# Nanobody substitutions against a bacterial DUF4258 protein

The surface that this nanobody covered on its target, a bacterial DUF4258 domain-containing protein, consisted mostly of loops, with a little helix and strand. It mixed hydrophobic side chains with charges of both signs. All structures and all gains or losses in binding came from computation, and none was checked by experiment.

Target sequence: MPGEATADDVEIIRKRVRQEQFLLSKHATKRMDLRARTLADIRQVILSGEVVREYPDEKPYPEYLFLGYPRGRNDPCYVVVASNDETIIVTVHDYDPEVYEPDHRTRRRTQ

Starting nanobody: DVQLQASGGGSVQAGGSLRLSCVASQNIDDIKLMGWYRQVPGSQRERVALIFDDTLKYAGSVEGRFTISRDNAKNSIYLQMNNLKPEDSAVYYCRALSKGTYWGQGTQVTVSS

Backbone model:
């Protein structure tokens, strides 16, 4: 019964992150080191942040862009999560004003 | 598509060892996630061990007893299973996650008391 048995994909991701049942990609680890982001920061973004983009056609898994503020509203942090039957932290990035408006959510149009 | 051929199952007494092999039909250098799962009739397939990038993960029930490894030159992954217990009895499936999810046909492991 797919419709009835289907849980919110974001809530599944958060459950797995609470239980430390996720994979951290090598790329994400390198980005965390470069940007001085801890695993606690990444977990906070996923658990308490907001999904601002979904990429349902991404392969091999759908991807979700989480936005959170580990050190307060002046510290936007973006975490890309791929998830189906495994949950993978794919990459992490900071706010880029060339990509996002000052609301941190609205993508700027490409010139 | 990735086609996977698992082998190495069999019957052993408790405390024994088995080595499972899984050979892919194509080069696996770019496949980030490969692993072993197992299933008993009537239950969901459960993760046993996996390799993702440089990370190895094991189910708590097999940690310290099972070792997953990867040999890209042979397009293969392996599961070394030591100190086997009756609760390890299951059909073991290898898996690759690439453009999609791909499963081997499974190989039966039976551990007698």
């Amino acid at each position: 019964m797919p419709g009835e048995a289907t849980a919110d994909d974001v809530e599944i991701i958060r459950k797995r992150v609470r239980q430390e049942q996720f994979l951290l990609s090598k790329h994400a680890t390198k980005r965390m080191d470069l940007r001085a982001r801890t695993l606690a920061d990444i977990r906070q973004v996923i658990l308490s942040g907001e999904v601002v983009r979904e990429y349902p056609d991404e392969k091999p898994y759908p991807e979700y862009l989480f936005l959170g503020y580990p050190r307060g509203r002046n510290d936007p942090c973006y975490v890309v999560v791929a998830s189906n039957d495994e949950t993978i932290i794919v990459t992490v990035h900071d706010y880029d004003p060339e990509v996002y408006e000052p609301d941190h959510r609205t993508r700027r149009r490409t010139q | 598509d990735v086609q996977l051929q698992a082998s190495g199952g069999g019957s052993v007494q408790a405390g024994g060892s088995l080595r499972l092999s899984c050979v892919a039909s194509q080069n696996i250098d770019d496949i980030k996630l490969m692993g072993w799962y197992r299933q008993v009739p009537g239950s969901q397939r459960e993760r046993v061990a996996l390799i993702f990038d440089d990370t190895l993960k094991y189910a708590g029930s097999v940690e310290g007893r099972f070792t997953i490894s990867r040999d890209n030159a042979k397009n293969s992954i392996y599961l070394q299973m030591n100190n086997l217990k009756p609760e390890d009895s299951a059909v073991y499936y290898c898996r690759a996650l690439s453009k999609g999810t791909y499963w081997g046909q499974g190989t039966q492991v039976t551990v007698s008391s």

Residues are numbered sequentially along each chain, without an antibody numbering scheme.

In the starting model, the binder's CDR2 lay against target L23, S25, K26 and I88. Framework residues Y37 and R47 met target E86, while CDR3 reached target P60, Y61 and D85. Each design was built from the running best and compared with it.

## Design 1: K32F

K32F, in CDR1, was disfavored by the calculation. The lysine had no consistent partner on the target, and with phenylalanine the binder could not be placed reliably. No lost contact explained this, and the starting design remained the running best.

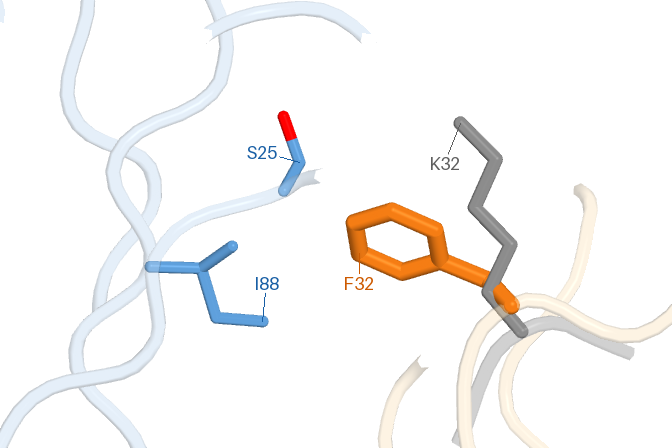
K32F near target S25 and I88, with the old side chain gray, the new one orange and target residues blue. Throughout, dashed lines are the polar contacts of just the one model drawn; only those that persist from model to model count as bonds in the text.

## Design 2: L50A and S98T

Together, L50A in CDR2 and S98T in CDR3 were predicted to weaken binding. L50 had rested against target L23, whereas S98 only grazed target P60. The variant had no dependable binding geometry. Alanine may have removed useful hydrophobic surface, but the two effects could not be separated, and both substitutions were dropped.

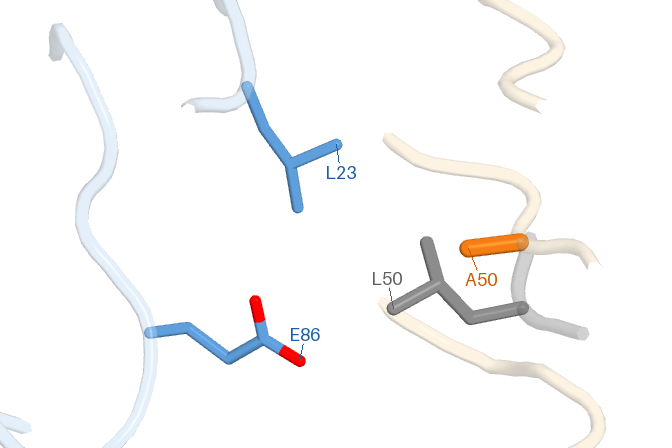
L50A with target L23 and E86.

## Design 3: K99R

K99R, in CDR3, left predicted binding essentially unchanged. Lysine and arginine both merely brushed target K59 and P60, so the swap preserved a positive charge at the edge of the interface. The running best kept its lysine.

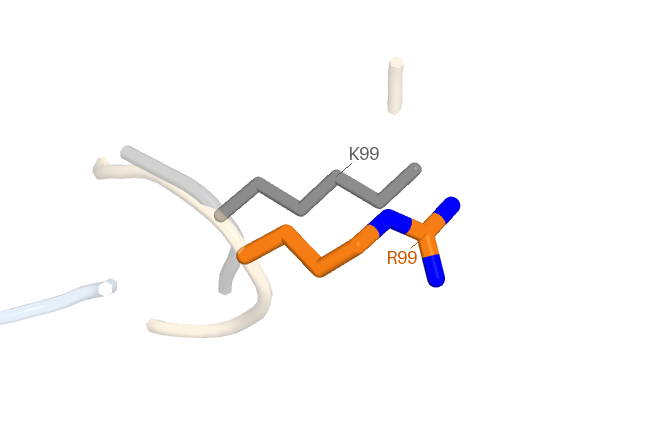
K99R, with no target residue close enough to be drawn.

## Design 4: F52S and D54N

The calculation disfavored the CDR2 pair F52S and D54N. F52 had packed against target L23, S25 and I88, and D54 had formed a salt bridge with target K26. Serine lacks the ring and asparagine lacks the charge, so either loss could explain why no convincing complex emerged. Neither was kept.

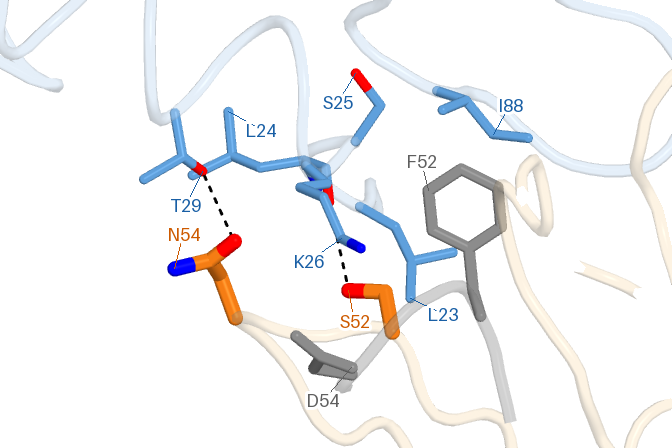
F52S and D54N with target L23, S25, K26 and I88 among the surrounding residues.

## Design 5: D53E and K57E

D53E and K57E, both in CDR2, were predicted to strengthen binding. Like the aspartate, E53 lay against target K26 and hydrogen-bonded to its backbone, but the longer side chain also reached target S25. Position 57 stayed against target L23 despite its reversed charge.

The extra reach may have helped, as may a more negative loop near target K26, though neither substitution was tested alone here. This design became the running best.

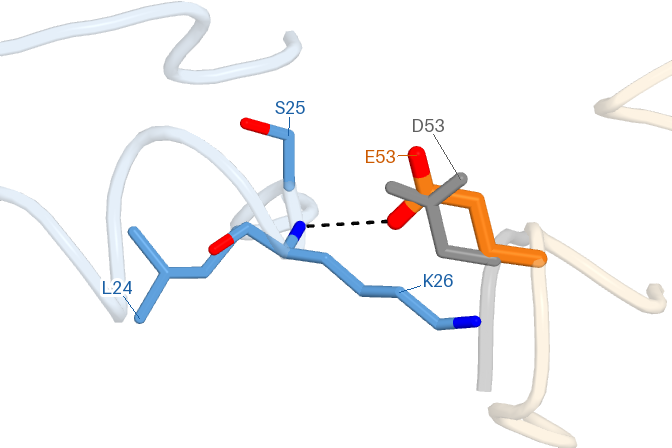
D53E with target L24, S25 and K26.

## Design 6: L50V

L50V, in CDR2, was disfavored by the calculation. Leucine had leaned on target L23, while the shorter valine lost that contact and only skimmed target E86. In this background, the missing hydrophobic packing was a plausible cost. Design 5 remained the running best.

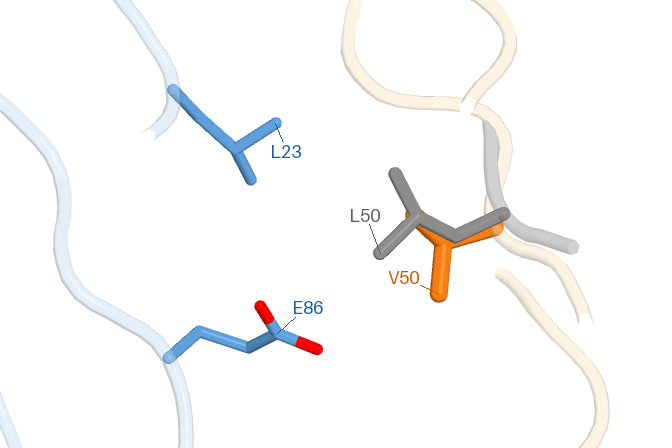
L50V with target L23 and E86.

## Design 7: R95N

The calculation favored R95N, in CDR3. Arginine had made a hydrogen bond to target Y61 and a salt bridge with target D85, yet asparagine made no lasting contact. Elsewhere, binder L33 came against target L23, while L50 left it and lay against target E86.

The lost bonds did not explain the gain. Removing a bulky residue that is costly to desolvate may have let the surfaces settle differently. This design became the running best.

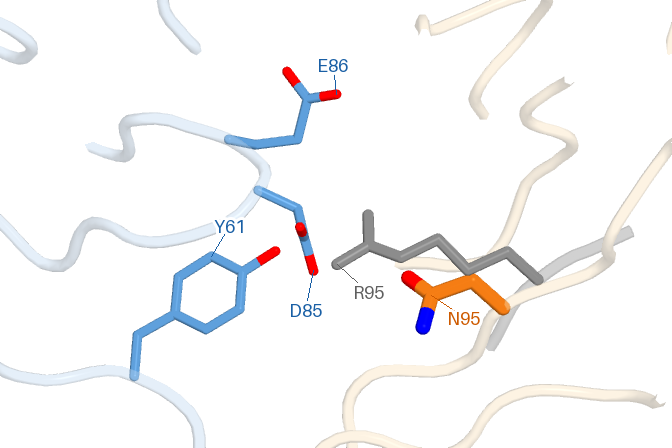
R95N with target Y61, D85 and E86.

## Design 8: L33F

L33F, in CDR1, was neither favored nor disfavored. The ring kept leucine's contact with target L23 and extended to target E86 and I88, and binder L50 regained L23. Broader contact thus brought no predicted benefit, and L33 stayed.

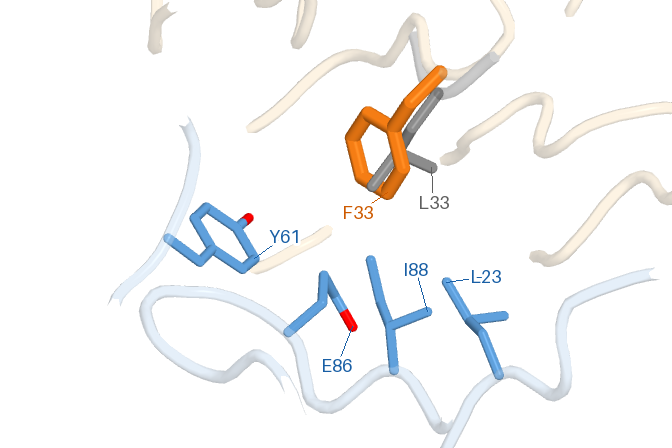
L33F with target L23, Y61, E86 and I88.

## Design 9: F52E and E53Q

F52E with E53Q, in CDR2, was predicted to weaken binding greatly, and the binder's placement became uncertain. The pair put a charge where F52 had covered target L23, S25 and I88, and removed one beside target K26. A carboxylate is a poor partner for leucine and isoleucine, which made F52E a likely contributor, although it was not isolated. Both were discarded.

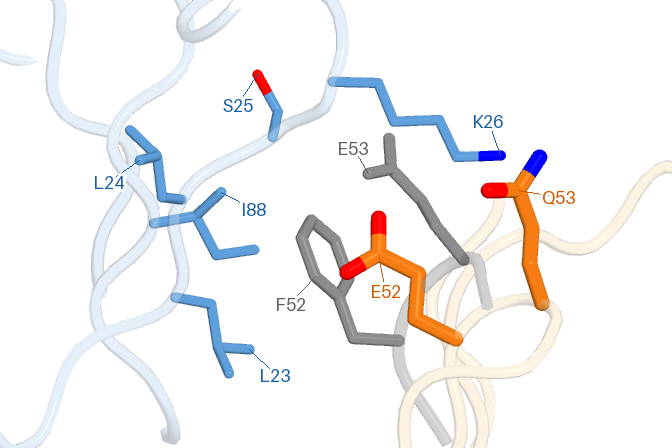
F52E and E53Q, laid onto the earlier design's pose, with target L23, S25, K26 and I88.

## Design 10: L50M

The calculation strongly disfavored L50M, in CDR2. Leucine had been resting against target E86, and methionine retained that contact while also reaching target L23. The contacts alone did not account for so large a penalty, and Design 7 remained the running best.

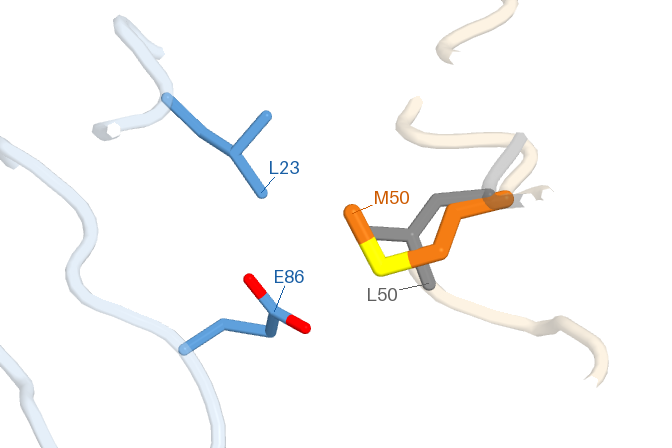
L50M with target L23 and E86.

## Design 11: E53I and K99Q

Combining E53I in CDR2 with K99Q in CDR3 weakened predicted binding sharply and left no trustworthy model of the complex. E53 had engaged target S25 and K26, and isoleucine offers neither its charge nor a hydrogen-bonding side chain. K99 had been only marginally in contact with target K59 and P60, so suspicion fell on E53I, without proof. The pair was set aside.

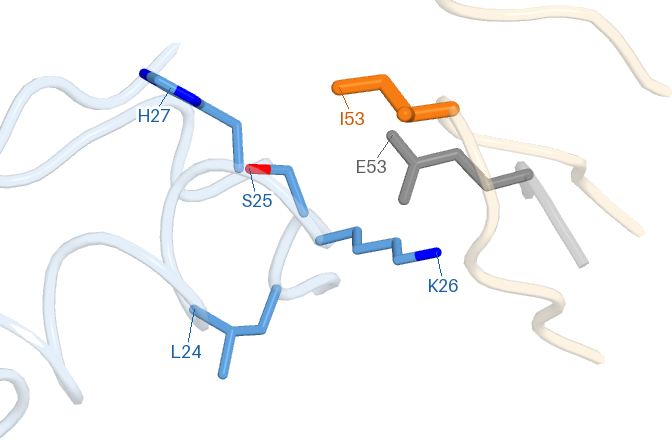
E53I with target L24, S25, K26 and H27.

## Design 12: E53D

E53D, restoring the original CDR2 residue, was heavily disfavored by the calculation. Glutamate had lain along target S25 and K26 and bonded to the K26 backbone, but with aspartate no reliable arrangement was found.

Since the charge was unchanged, side-chain length appeared to matter. Aspartate had made that hydrogen bond in the starting design, so the need for glutamate probably depended on the intervening substitutions. E53 was retained.

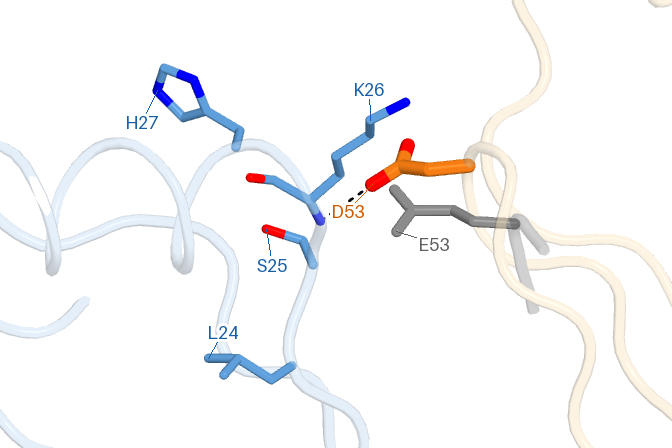
E53D with target L24, S25, K26 and H27.

## Design 13: S98E

S98E, in CDR3, was predicted to weaken binding substantially. Serine and glutamate each made only glancing contact with target P60, so the contacts offered no explanation. An added charge without a partner, or an altered loop shape, might have been responsible. The running best kept S98.

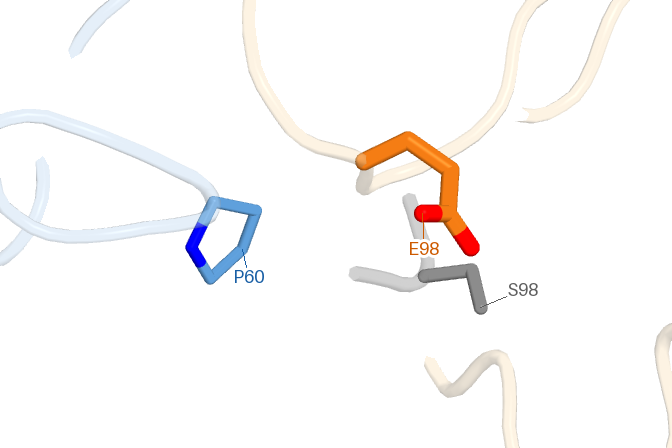
S98E with target P60.

## Design 14: G100Y

Predicted binding stayed about level with G100Y, in CDR3. Glycine had scarcely reached target P60, whereas tyrosine lay against target K59. Aromatic rings can pack well along a lysine, but this contact brought no evident advantage and was not carried forward.

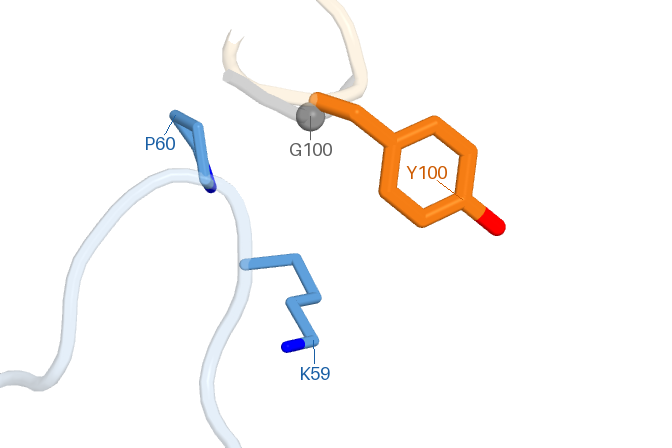
G100Y with target K59 and P60.

## Design 15: L50V

L50V, in CDR2, was predicted to strengthen binding when made on Design 7. Leucine's packing against target E86 gave way to a faint touch from valine, and binder L33 lost its contact with target L23.

The same substitution had been disfavored in Design 6, before R95N was present. There it cost position 50 its contact with L23, which leucine had already given up here. Less bulk beside E86 may now have been useful, consistent with the poor result for the longer methionine. This design became the running best.

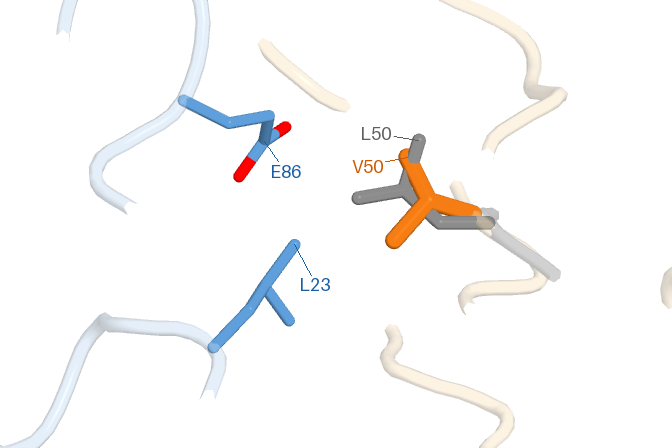
L50V with target L23 and E86.

## Design 16: K32F

K32F, in CDR1, made no appreciable difference to predicted binding on Design 15. Phenylalanine reached target P60, where lysine had lacked a steady partner, and binder F52 gained contact with target L24. The substitution disfavored in Design 1 was tolerated in this background, but it was not kept.

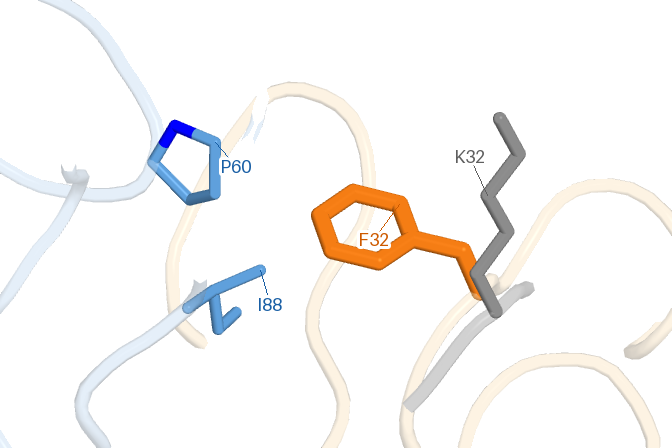
K32F with target P60 and I88.

## The final design

Design 15 was the best overall, carrying L50V, D53E, K57E and R95N. The calculation favored it over the start by a wide margin, although confidence in its modelled interface was only moderate.

Final nanobody: DVQLQASGGGSVQAGGSLRLSCVASQNIDDIKLMGWYRQVPGSQRERVAVIFEDTLEYAGSVEGRFTISRDNAKNSIYLQMNNLKPEDSAVYYCNALSKGTYWGQGTQVTVSS

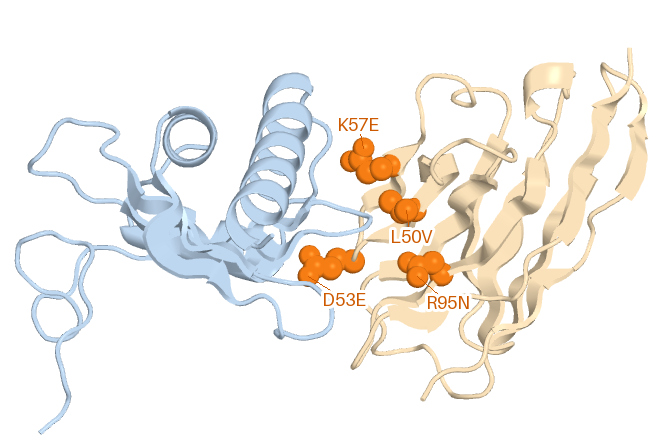
The whole final complex, with the target pale blue, the binder pale orange and side chains that differ from the start as orange spheres.

## What the predictions favored against this target

The predictions favored a CDR2 that combined hydrophobic and acidic side chains. Binder F52 covered target L23, S25 and I88, glutamate at 53 reached target S25 and the K26 backbone, and D54 paired with K26's charge. E57 lay against target L23. Support for F52 and D54 came from their contacts and from paired substitutions, whereas the preference for E53 over aspartate was tested directly.

Binder Y37 and R47 supplied a hydrogen bond and a salt bridge to target E86, with L33 packed alongside. Binder L97 covered target P60 and Y61, and framework W103 met target D85. Y37, R47, L97 and W103 were never varied, so their roles rested on the models alone.

The calculation preferred asparagine to arginine at binder position 95 and, with that change in place, valine at 50. It argued against methionine at 50, glutamate at 98, and combinations that removed the ring at 52 or the acid at 53. Aromatic residues at 32, 33 and 100 added contacts without predicted gain, so the predictions favored a fit suited to the current background over simply touching more of the target.